# Interface mutations in an antibody Fv modelled against a pyridoxamine 5'-phosphate oxidase domain protein

The target is the pyridoxamine 5'-phosphate oxidase putative domain-containing protein from Alphaproteobacteria.

Target sequence: MSIRTLAEAISHYGPEAYLLTVAKDGPHTSNVTIKLHGDHIGCSLGVSAARNIAREPNVSLFWPPTEPGGYALIVNGSAASEHRPMGVTAAKITTTKSVLHRPGPKPDDSDGPCASDCRRLTR

Starting Fv, with VH and VL each numbered sequentially: VH: QVQLVESGGGVVQPGRSLRLSCAASGFTISKYDMHWVRQAPGKGLEWVAVIIKEGGHKYYTDSVKGRFTISRDNSKNTLYLQMNTLRAEDTAVYYCARWLQINPENGSVEPEVWGKGTTVTVSS VL: DIQMTQSPSSLSASVGDRVTITCRASQSIDDELNWYQQKPGKAPKLLIYAATSLQSGVPSRFSGSGSGTDFTLTISSLQPEDFATYYCQQVFVFPVTFGGGTKVEIK

Backbone model:
């Protein structure tokens, strides 16, 4: 199956991802369940991720390859948090870059800055 | 024993102010979202305001924005609702509440708590 | 803002009857819907949270169903203590909104 859009990628990789945020003392990683809402991605936040996003909104979402030698899904974006009823803090992540990535030689028809096998997705 | 007790209700003229208090015991209010809910005589429930746990962000229903202020005093473990520019339609029983919450770290369920309510009557 | 349309506004029923109350949201709220019971002069009491989850201590004759925009509270066999007013409540986003209520009366 040829994956060309973020929606297709999320359907293939599933809703479970790693959320990377920037803490004062280094990177922070947490497991999250995401939902695609048209032009943004939503997920619930733990206390640390919510604090980190309030200070530094740049985040990344990572899905590992589904099989050895396969592509990882990497989605970069800018997060804002919102409080929801019932004690929930949620992220609204506006995506800035979505790629499929694996190690290996740069494809012949690629002219981007990535030195490996990177495939940029459309929204 | 977990408890919420409202006070400060009364009869006031339109345009005047009133401050409601809600004293909490058995838990620390700053660790929970705390709400005000009102009910006009013979009418349904209306959510009024919340102060969010920890950082204290505040949200209001549209009809009270700019007139009402929710706040808390953590040293007294007390929630407040400052009601300014009162109108006849603000006449209601006012409840404070801690709603049911699920701890995201361990999945434990914190039960809800409601006060008994305090009555505000706005009339000439 | 999300509007909650609750029906019927009132109903009459006998002990032992099956009672259904519906609630419709003006937009999807996923499963973020609670059901409350209120008796005269008392604070509301939570029955159902997350559309279908029975609160501790609530009798199993109460059940909730639905997701998205359409939700139902069912009382499988009405008991004398169930004569009250019932409210749905969306807890998806602020401002929190309640349905208009359903008064369940003795026939």
């Amino acid at each position: 199956m040829s994956i060309r859009t973020l929606a297709e990628a999320i359907s293939h990789y599933g809703p479970e991802a790693y959320l990377l945020t920037v803490a004062k003392d280094g990177p922070h990683t947490s497991n999250v369940t995401i939902k695609l809402h048209g032009d943004h991605i939503g997920c619930s936040l733990g206390v640390s991720a919510a604090r980190n996003i309030a200070r530094e909104p740049n985040v990344s979402l990572f899905w590992p390859p589904t099989e050895p030698g396969g592509y990882a899904l990497i989605v970069n974006g800018s997060a804002a948090s919102e409080h929801r009823p019932m004690g929930v803090t949620a992220a609204k992540i506006t995506t800035t870059k979505s790629v499929l990535h694996r190690p290996g030689p740069k494809p012949d028809d690629s002219d981007g800055p990535c030195a490996s096998d990177c495939r940029r997705l459309t929204r | 024993q977990v408890q919420l007790v409202e006070s400060g209700g009364g009869v006031v003229q339109p345009g005047r102010s009133l401050r409601l208090s809600c004293a909490a015991s058995g838990f620390t209010i700053s660790k929970y979202d705390m709400h005000w809910v009102r009910q006009a005589p013979g009418k349904g429930l209306e959510w009024v305001a919340v102060i969010i746990k920890e950082g204290g962000h505040k949200y209001y229903t549209d009809s009270v924005k700019g007139r009402f202020t929710i706040s808390r005093d953590n040293s007294k473990n007390t929630l407040y609702l400052q009601m300014n520019t009162l109108r006849a339609e603000d006449t209601a029983v006012y409840y404070c509440a801690r709603w049911l919450q699920i701890n995201p770290e361990n999945g434990s369920v914190e039960p809800e708590v409601w006060g008994k309510g305090t009555t505000v009557t706005v009339s000439s | 803002d999300i509007q909650m349309t609750q029906s019927p506004s009132s109903l009459s029923a006998s002990v032992g009857d099956r009672v259904t109350i519906t609630c419709r949201a003006s937009q999807s709220i996923d499963d973020e819907l609670n059901w409350y019971q209120q008796k005269p002069g008392k604070a509301p009491k939570l029955l159902i949270y997350a559309a279908t989850s029975l609160q501790s201590g609530v009798p199993s004759r109460f059940s909730g169903s639905g997701s998205g925009t359409d939700f139902t509270l069912t009382i499988s066999s009405l008991q004398p203590e169930d004569f009250a007013t019932y409210y749905c409540q969306q807890v998806f986003v602020f401002p929190v909104t309640f349905g208009g209520g359903t008064k369940v009366e003795i026939k």

Every structure and effect described here is a prediction, and none rests on a binding measurement.

## VH H57K, VH Y59F and VL F92I

In the starting Fv, the initial working design, VH His57 and Tyr59 lie against target His83, which His57 also hydrogen-bonds. VL Phe92 grazes target Arg84 and Pro85. Together the mutations are predicted to be harmless, and the working design stays unchanged. VH Lys57 and Phe59 still meet target His83, and VL Ile92 remains peripheral. The hydrogen bond disappears, which suggests that packing is sufficient here.

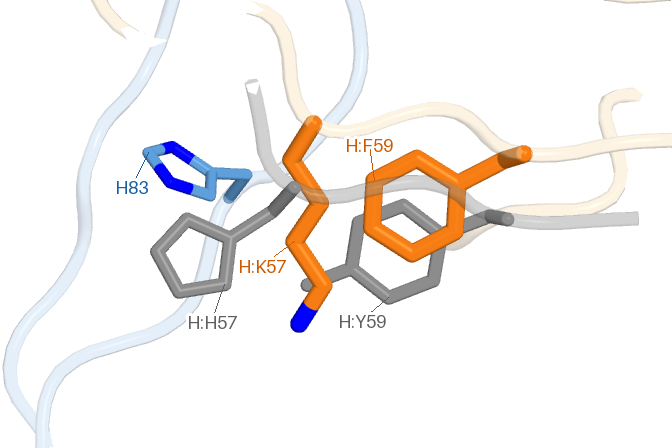
VH H57K and Y59F beside target His83, with old side chains in gray, new ones in orange and target residues in blue. These views use one predicted model apiece and draw its polar contacts as dashes; the text goes by what most predictions agree on, which may be fewer bonds.

## VH I52S, VH Q101V and VL F92Y

VH Ile52 rests against target His83, while VH Gln101 brushes target Met86 and Gly87, and VL Phe92 brushes target Arg84 and Pro85. This candidate is predicted to be harmless but brings no gain and is not kept. VH Ser52 retains its contact, VH Val101 has no persistent partner, and the VL Tyr92 backbone hydrogen-bonds to target Arg84. VH Asp33 switches its hydrogen bond from target Gly87 to His83, where VH His57 loses its packing. These gains and losses may cancel.

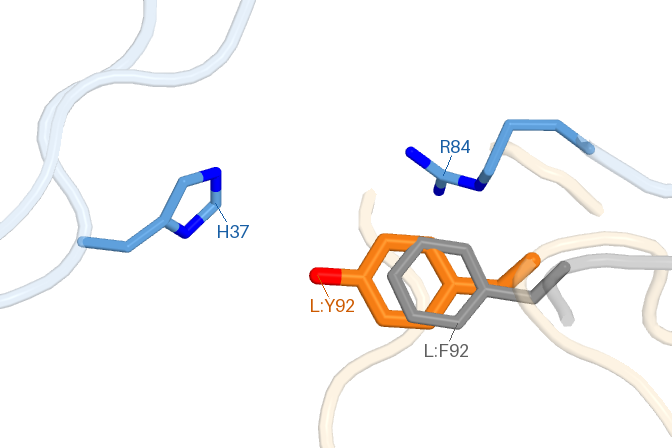
VL F92Y with target His37 and Arg84.

## VL V93K

VL Val93 makes only glancing contact with target Pro85. Lysine is predicted to be harmless, leaving the working design as it is. VL Lys93 is equally marginal, although VH Tyr59 gains a hydrogen bond to target His83. In this background the position probably lies too far out to matter much.

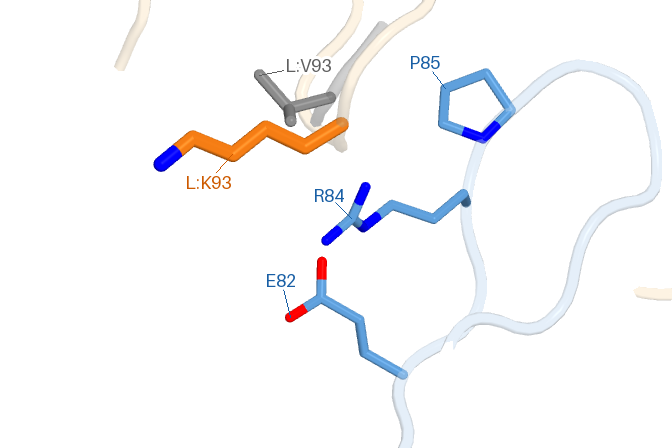
VL V93K with target Glu82, Arg84 and Pro85.

## VH D33G, VL D30K and VL V91P

VH Asp33 hydrogen-bonds to the backbone of target Gly87, VL Asp30 forms a salt bridge with target Lys35, and VL Val91 sits against target Pro85 and Met86. The combination is predicted to be severely harmful and is dropped. The Fv cannot be placed reliably, so its new contacts are unknown. Glycine removes a hydrogen-bonding group, lysine reverses a complementary charge, and proline may distort CDR-L3. Any of these could contribute.

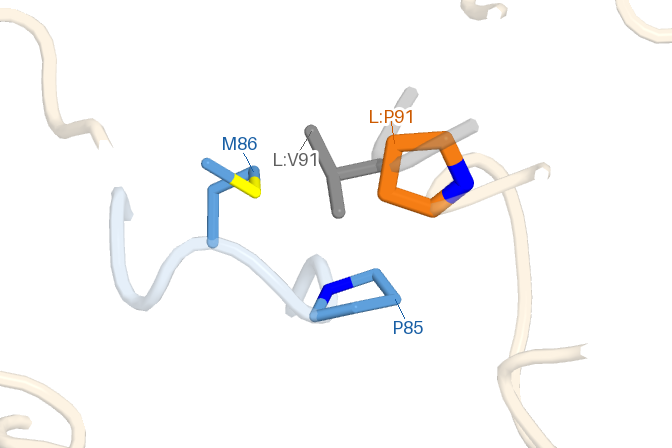
VL V91P with target Pro85 and Met86.

## VH I52V, VL D30Y and VL E32D

VH Ile52 contacts target His83, VL Asp30 pairs with target Lys35, and VL Glu32 has no lasting contact with the target. The mutations are predicted to be helpful, and all three enter the working design.

VH Val52 preserves the packing at target His83. VL Tyr30 lies along target Lys35 and hydrogen-bonds to the backbone of target Leu36, while VL Asp32 takes over the salt bridge. VL Phe92 now meets target Lys35 and His37, and VL Val93 also reaches that histidine. Lysine has a nonpolar stem and a charged tip, so surrounding it with rings and a carboxylate plausibly explains the gain, though no single mutation can be credited.

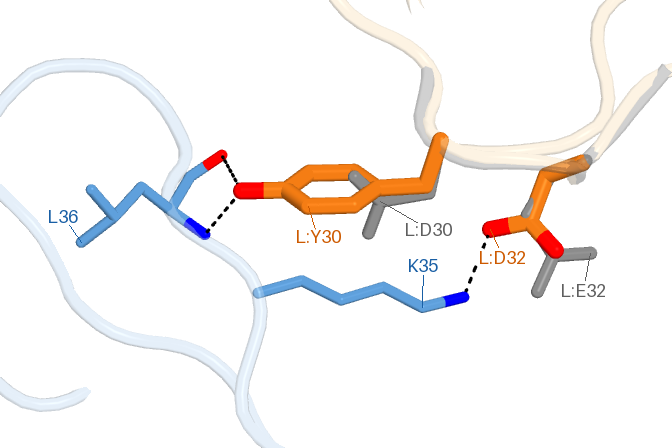
VL D30Y and E32D with target Lys35 and Leu36, with the previous binder overlaid on the new pose.

## VH K53Y, VL Y30E and VL V93D

In the updated working design, VH Lys53 skims target Gly87, VL Tyr30 engages target Lys35 and Leu36, and VL Val93 lies against target His37 and Arg84. This candidate is predicted to be very harmful and is set aside. VH Tyr53 finds no stable contact. VL Glu30 pairs with target Lys35, but the VL Asp32 salt bridge and VL Phe92 packing are lost. VL Asp93 sits near target Glu82, so charge repulsion may add to the disruption.

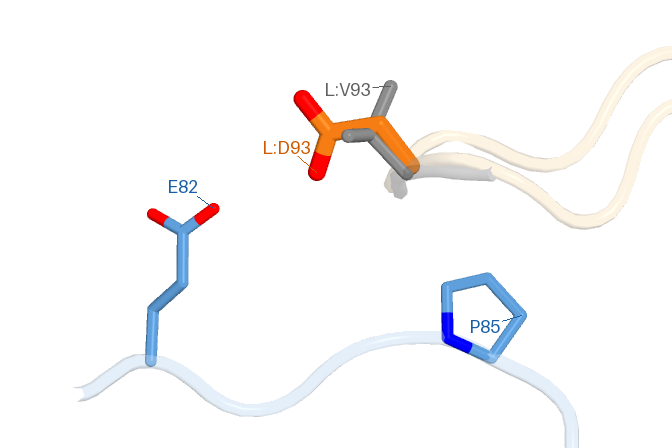
VL V93D with target Glu82 and Pro85, with the previous binder overlaid on the new pose.

## VH V52L, VH Q101I and VL Y30I

VH Val52 touches target His83, VH Gln101 rests on target Gly87, and VL Tyr30 spans target Lys35 and Leu36. Replacing them is predicted to be strongly harmful, so the working design stands.

The pose shifts. VH Leu52 still contacts target His83, VH Ile101 grazes target Met86, and VL Ile30 meets target Lys35 and His37 without the hydrogen bond to Leu36. VL Asp32 gains a salt bridge to target Arg84, VH Asp33 turns from target Gly87 to His83, and VH His57 loses that histidine. The altered nonpolar shapes may favor a less complementary placement.

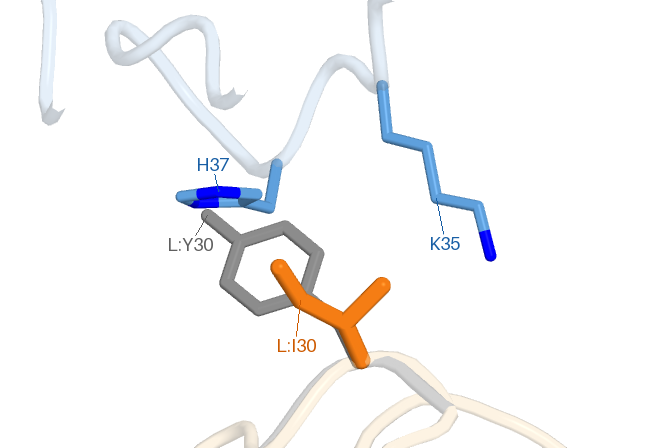
VL Y30I with target Lys35 and His37, with the previous binder overlaid on the new pose.

## VH L100Y, VL Y30R and VL F92Y

VH Leu100 lies against target Met86, while VL Tyr30 and Phe92 flank target Lys35 and reach target Leu36 and His37, respectively. The set is predicted to be highly harmful and is discarded. VH Tyr100 keeps the methionine contact, joined by VH Trp99. However, VL Arg30 approaches the like charge of target Arg84, and VL Tyr92 only skims target Arg84 and Pro85. The VL Asp32 salt bridge disappears, as does the contact of VL Val93 with target His37. Repulsion and the loosened hold on target Lys35 are likely contributors.

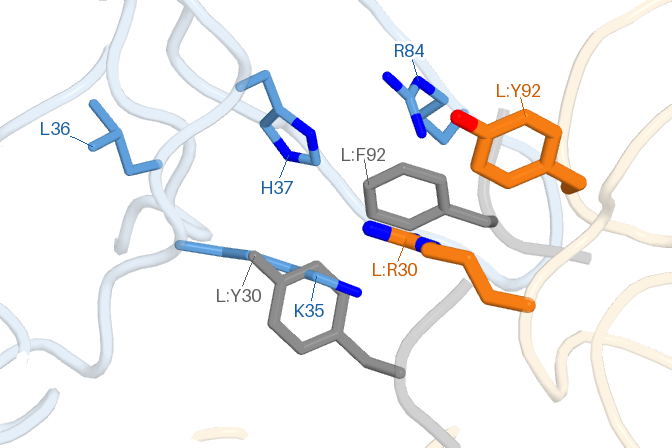
VL F92Y and Y30R with target Lys35, Leu36, His37 and Arg84.

## VL V93E

VL Val93 contacts target His37 and Arg84. Glutamate is predicted to be helpful and is carried forward into the working design. VL Glu93 hydrogen-bonds to target His37, giving the imidazole a polar partner, which probably accounts for the gain. Its extra methylene may allow a reach that aspartate lacks, although V93D appears only alongside other mutations.

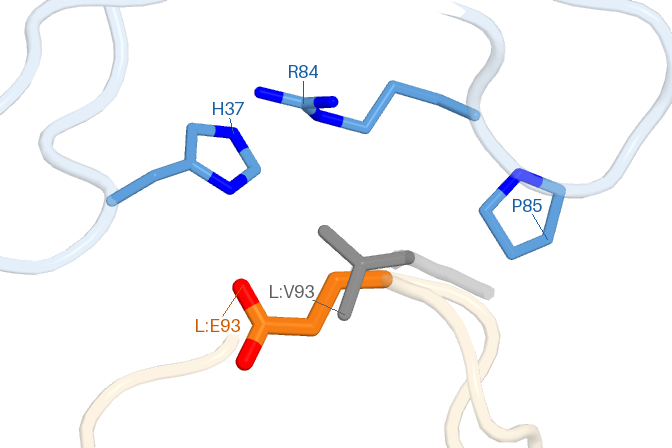
VL V93E with target His37, Arg84 and Pro85.

## VH K53D, VL F92A and VL F94Q

VH Lys53 now hydrogen-bonds to the backbone of target Gly87. VL Phe92 covers target Lys35 and His37, and VL Phe94 covers target His83, Arg84 and Pro85. The candidate is predicted to be severely harmful and is not retained. Its placement is too uncertain for contacts to be assigned. Losing both rings plausibly removes much of the CDR-L3 packing surface, and the charge reversal in VH may also matter.

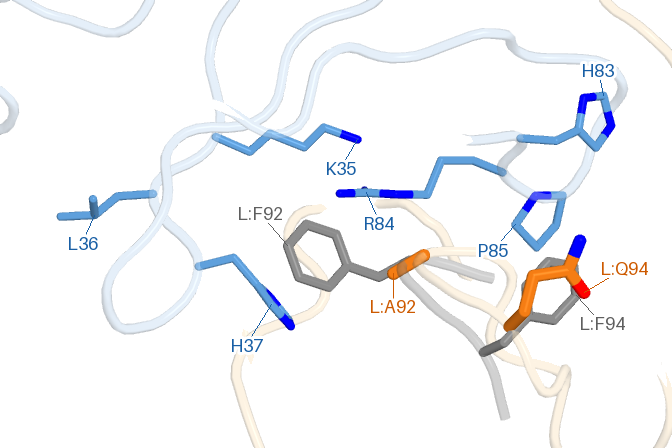
VL F94Q and F92A with target Lys35 to His37 and His83 to Pro85.

## VL N34F, V91I and F94Y

VL Asn34 lightly touches target Met86, VL Val91 meets target Pro85 and Met86, and VL Phe94 lies across target His83 to Pro85. Enlarging all three is predicted to be harmful, and the working design is unchanged. VL Phe34 settles against target Met86, and VL Ile91 and Tyr94 keep their predecessors' partners. A salt bridge present in the working design, from VL Asp31 to target Lys35, is lost. Added bulk may disturb CDR-L1, but the contacts do not reveal which mutation is responsible.

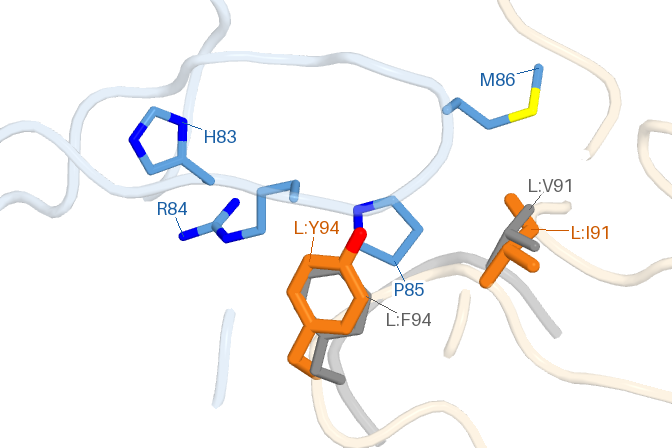
VL F94Y and V91I with target His83, Arg84, Pro85 and Met86.

## VL F92L

The ring of VL Phe92 spans target Lys35 and His37. Leucine here is predicted to be harmful and is not adopted. VL Leu92 reaches only the histidine, and the VL Asp31 salt bridge is lost. A smaller, branched side chain seems unable to cover both partners. The earlier tolerance of isoleucine fits this reading, since VL Phe92 is peripheral in the starting Fv.

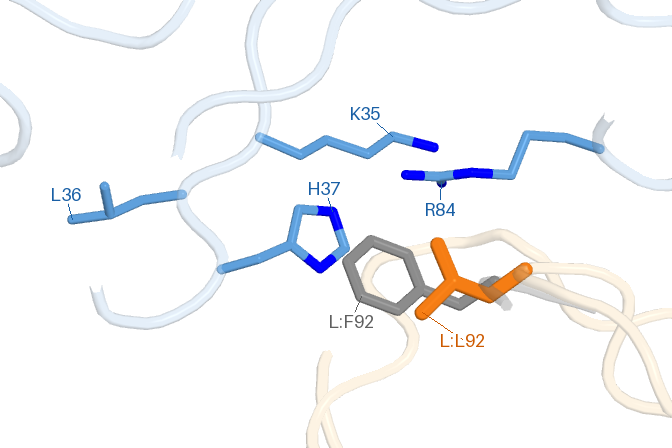
VL F92L with target Lys35, Leu36, His37 and Arg84.

## VL F92Y

This mutation adds a hydroxyl to the VL Phe92 ring that lies against target Lys35 and His37. It is predicted to be harmful, so phenylalanine stays. VL Tyr92 touches and hydrogen-bonds to target His37, and its backbone bonds to target Arg84, but it leaves target Lys35. The added polar contacts apparently do not repay that loss. The starting Fv, which tolerates F92Y among other mutations, has no such packing to lose.

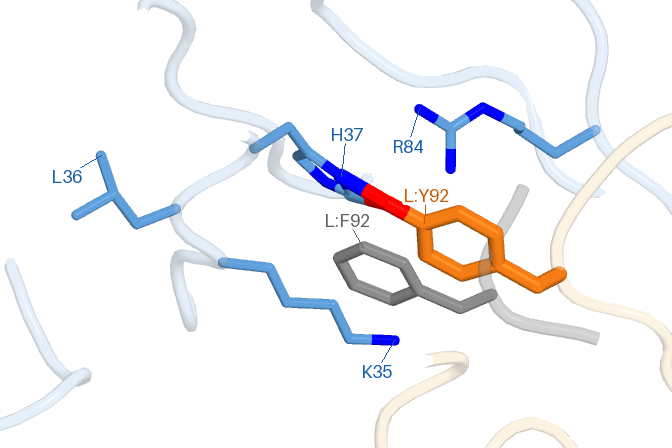
VL F92Y with target Lys35, Leu36, His37 and Arg84.

## VL Y30E

VL Tyr30 lies along target Lys35 and hydrogen-bonds to the target Leu36 backbone. On its own, glutamate is predicted to be very harmful and is rejected. VL Glu30 forms a salt bridge with target Lys35, but VL Asp31 and Asp32 lose theirs, and VL Phe92 loses contact with the lysine. Another carboxylate probably competes for an already satisfied charge while giving up the tyrosine's packing and hydrogen bond.

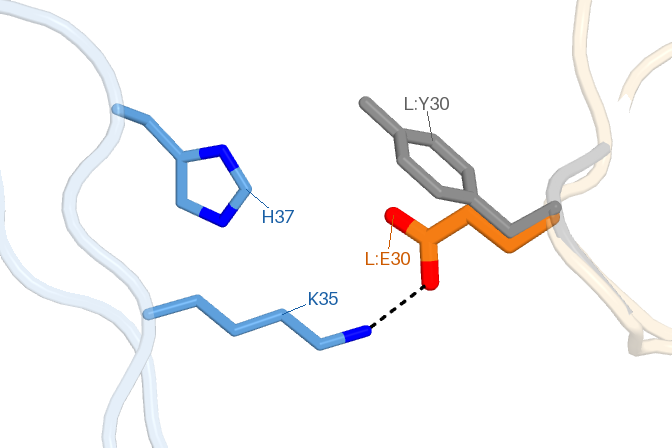
VL Y30E with target Lys35 and His37, with the previous binder overlaid on the new pose.

## The design with VH I52V and VL D30Y, E32D and V93E

The best design overall carries these four mutations. It is predicted to improve on the starting Fv, and its interface is modelled with moderate confidence.

Final sequence: VH: QVQLVESGGGVVQPGRSLRLSCAASGFTISKYDMHWVRQAPGKGLEWVAVIVKEGGHKYYTDSVKGRFTISRDNSKNTLYLQMNTLRAEDTAVYYCARWLQINPENGSVEPEVWGKGTTVTVSS VL: DIQMTQSPSSLSASVGDRVTITCRASQSIYDDLNWYQQKPGKAPKLLIYAATSLQSGVPSRFSGSGSGTDFTLTISSLQPEDFATYYCQQVFEFPVTFGGGTKVEIK

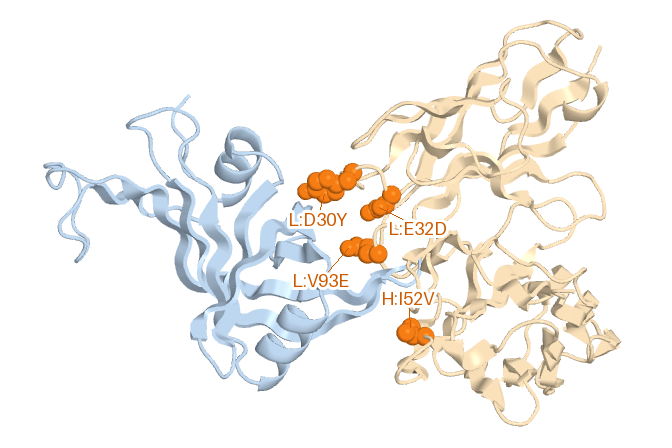
The final complex, with the target in pale blue, the binder in pale orange and side chains that differ from the start as orange spheres.

On the target strand from Lys35 to His37, the predictions favor aromatic packing combined with well-placed acids. Tyrosine at VL 30 and phenylalanine at VL 92 flank the lysine, aspartates at VL 31 and 32 meet its charge, and glutamate at VL 93 hydrogen-bonds to the histidine. Single mutations directly support the choices at VL 30, 92 and 93.

Along target His83 to Gly87, the evidence comes from contacts and combined mutations. The models favor nonpolar side chains at VL 91, 94 and 96 and VH 100 around target Pro85 and Met86, with VH Asp33 and Lys53 hydrogen-bonding to the target Gly87 backbone. VH 52, 57 and 59 surround target His83 and appear more tolerant.

The predictions disfavor trading packing at target Lys35 for extra polar contacts. More tentatively, they also disfavor like charges near target Glu82 or Arg84, removal of the CDR-L3 rings, and added bulk around target Pro85 and Met86.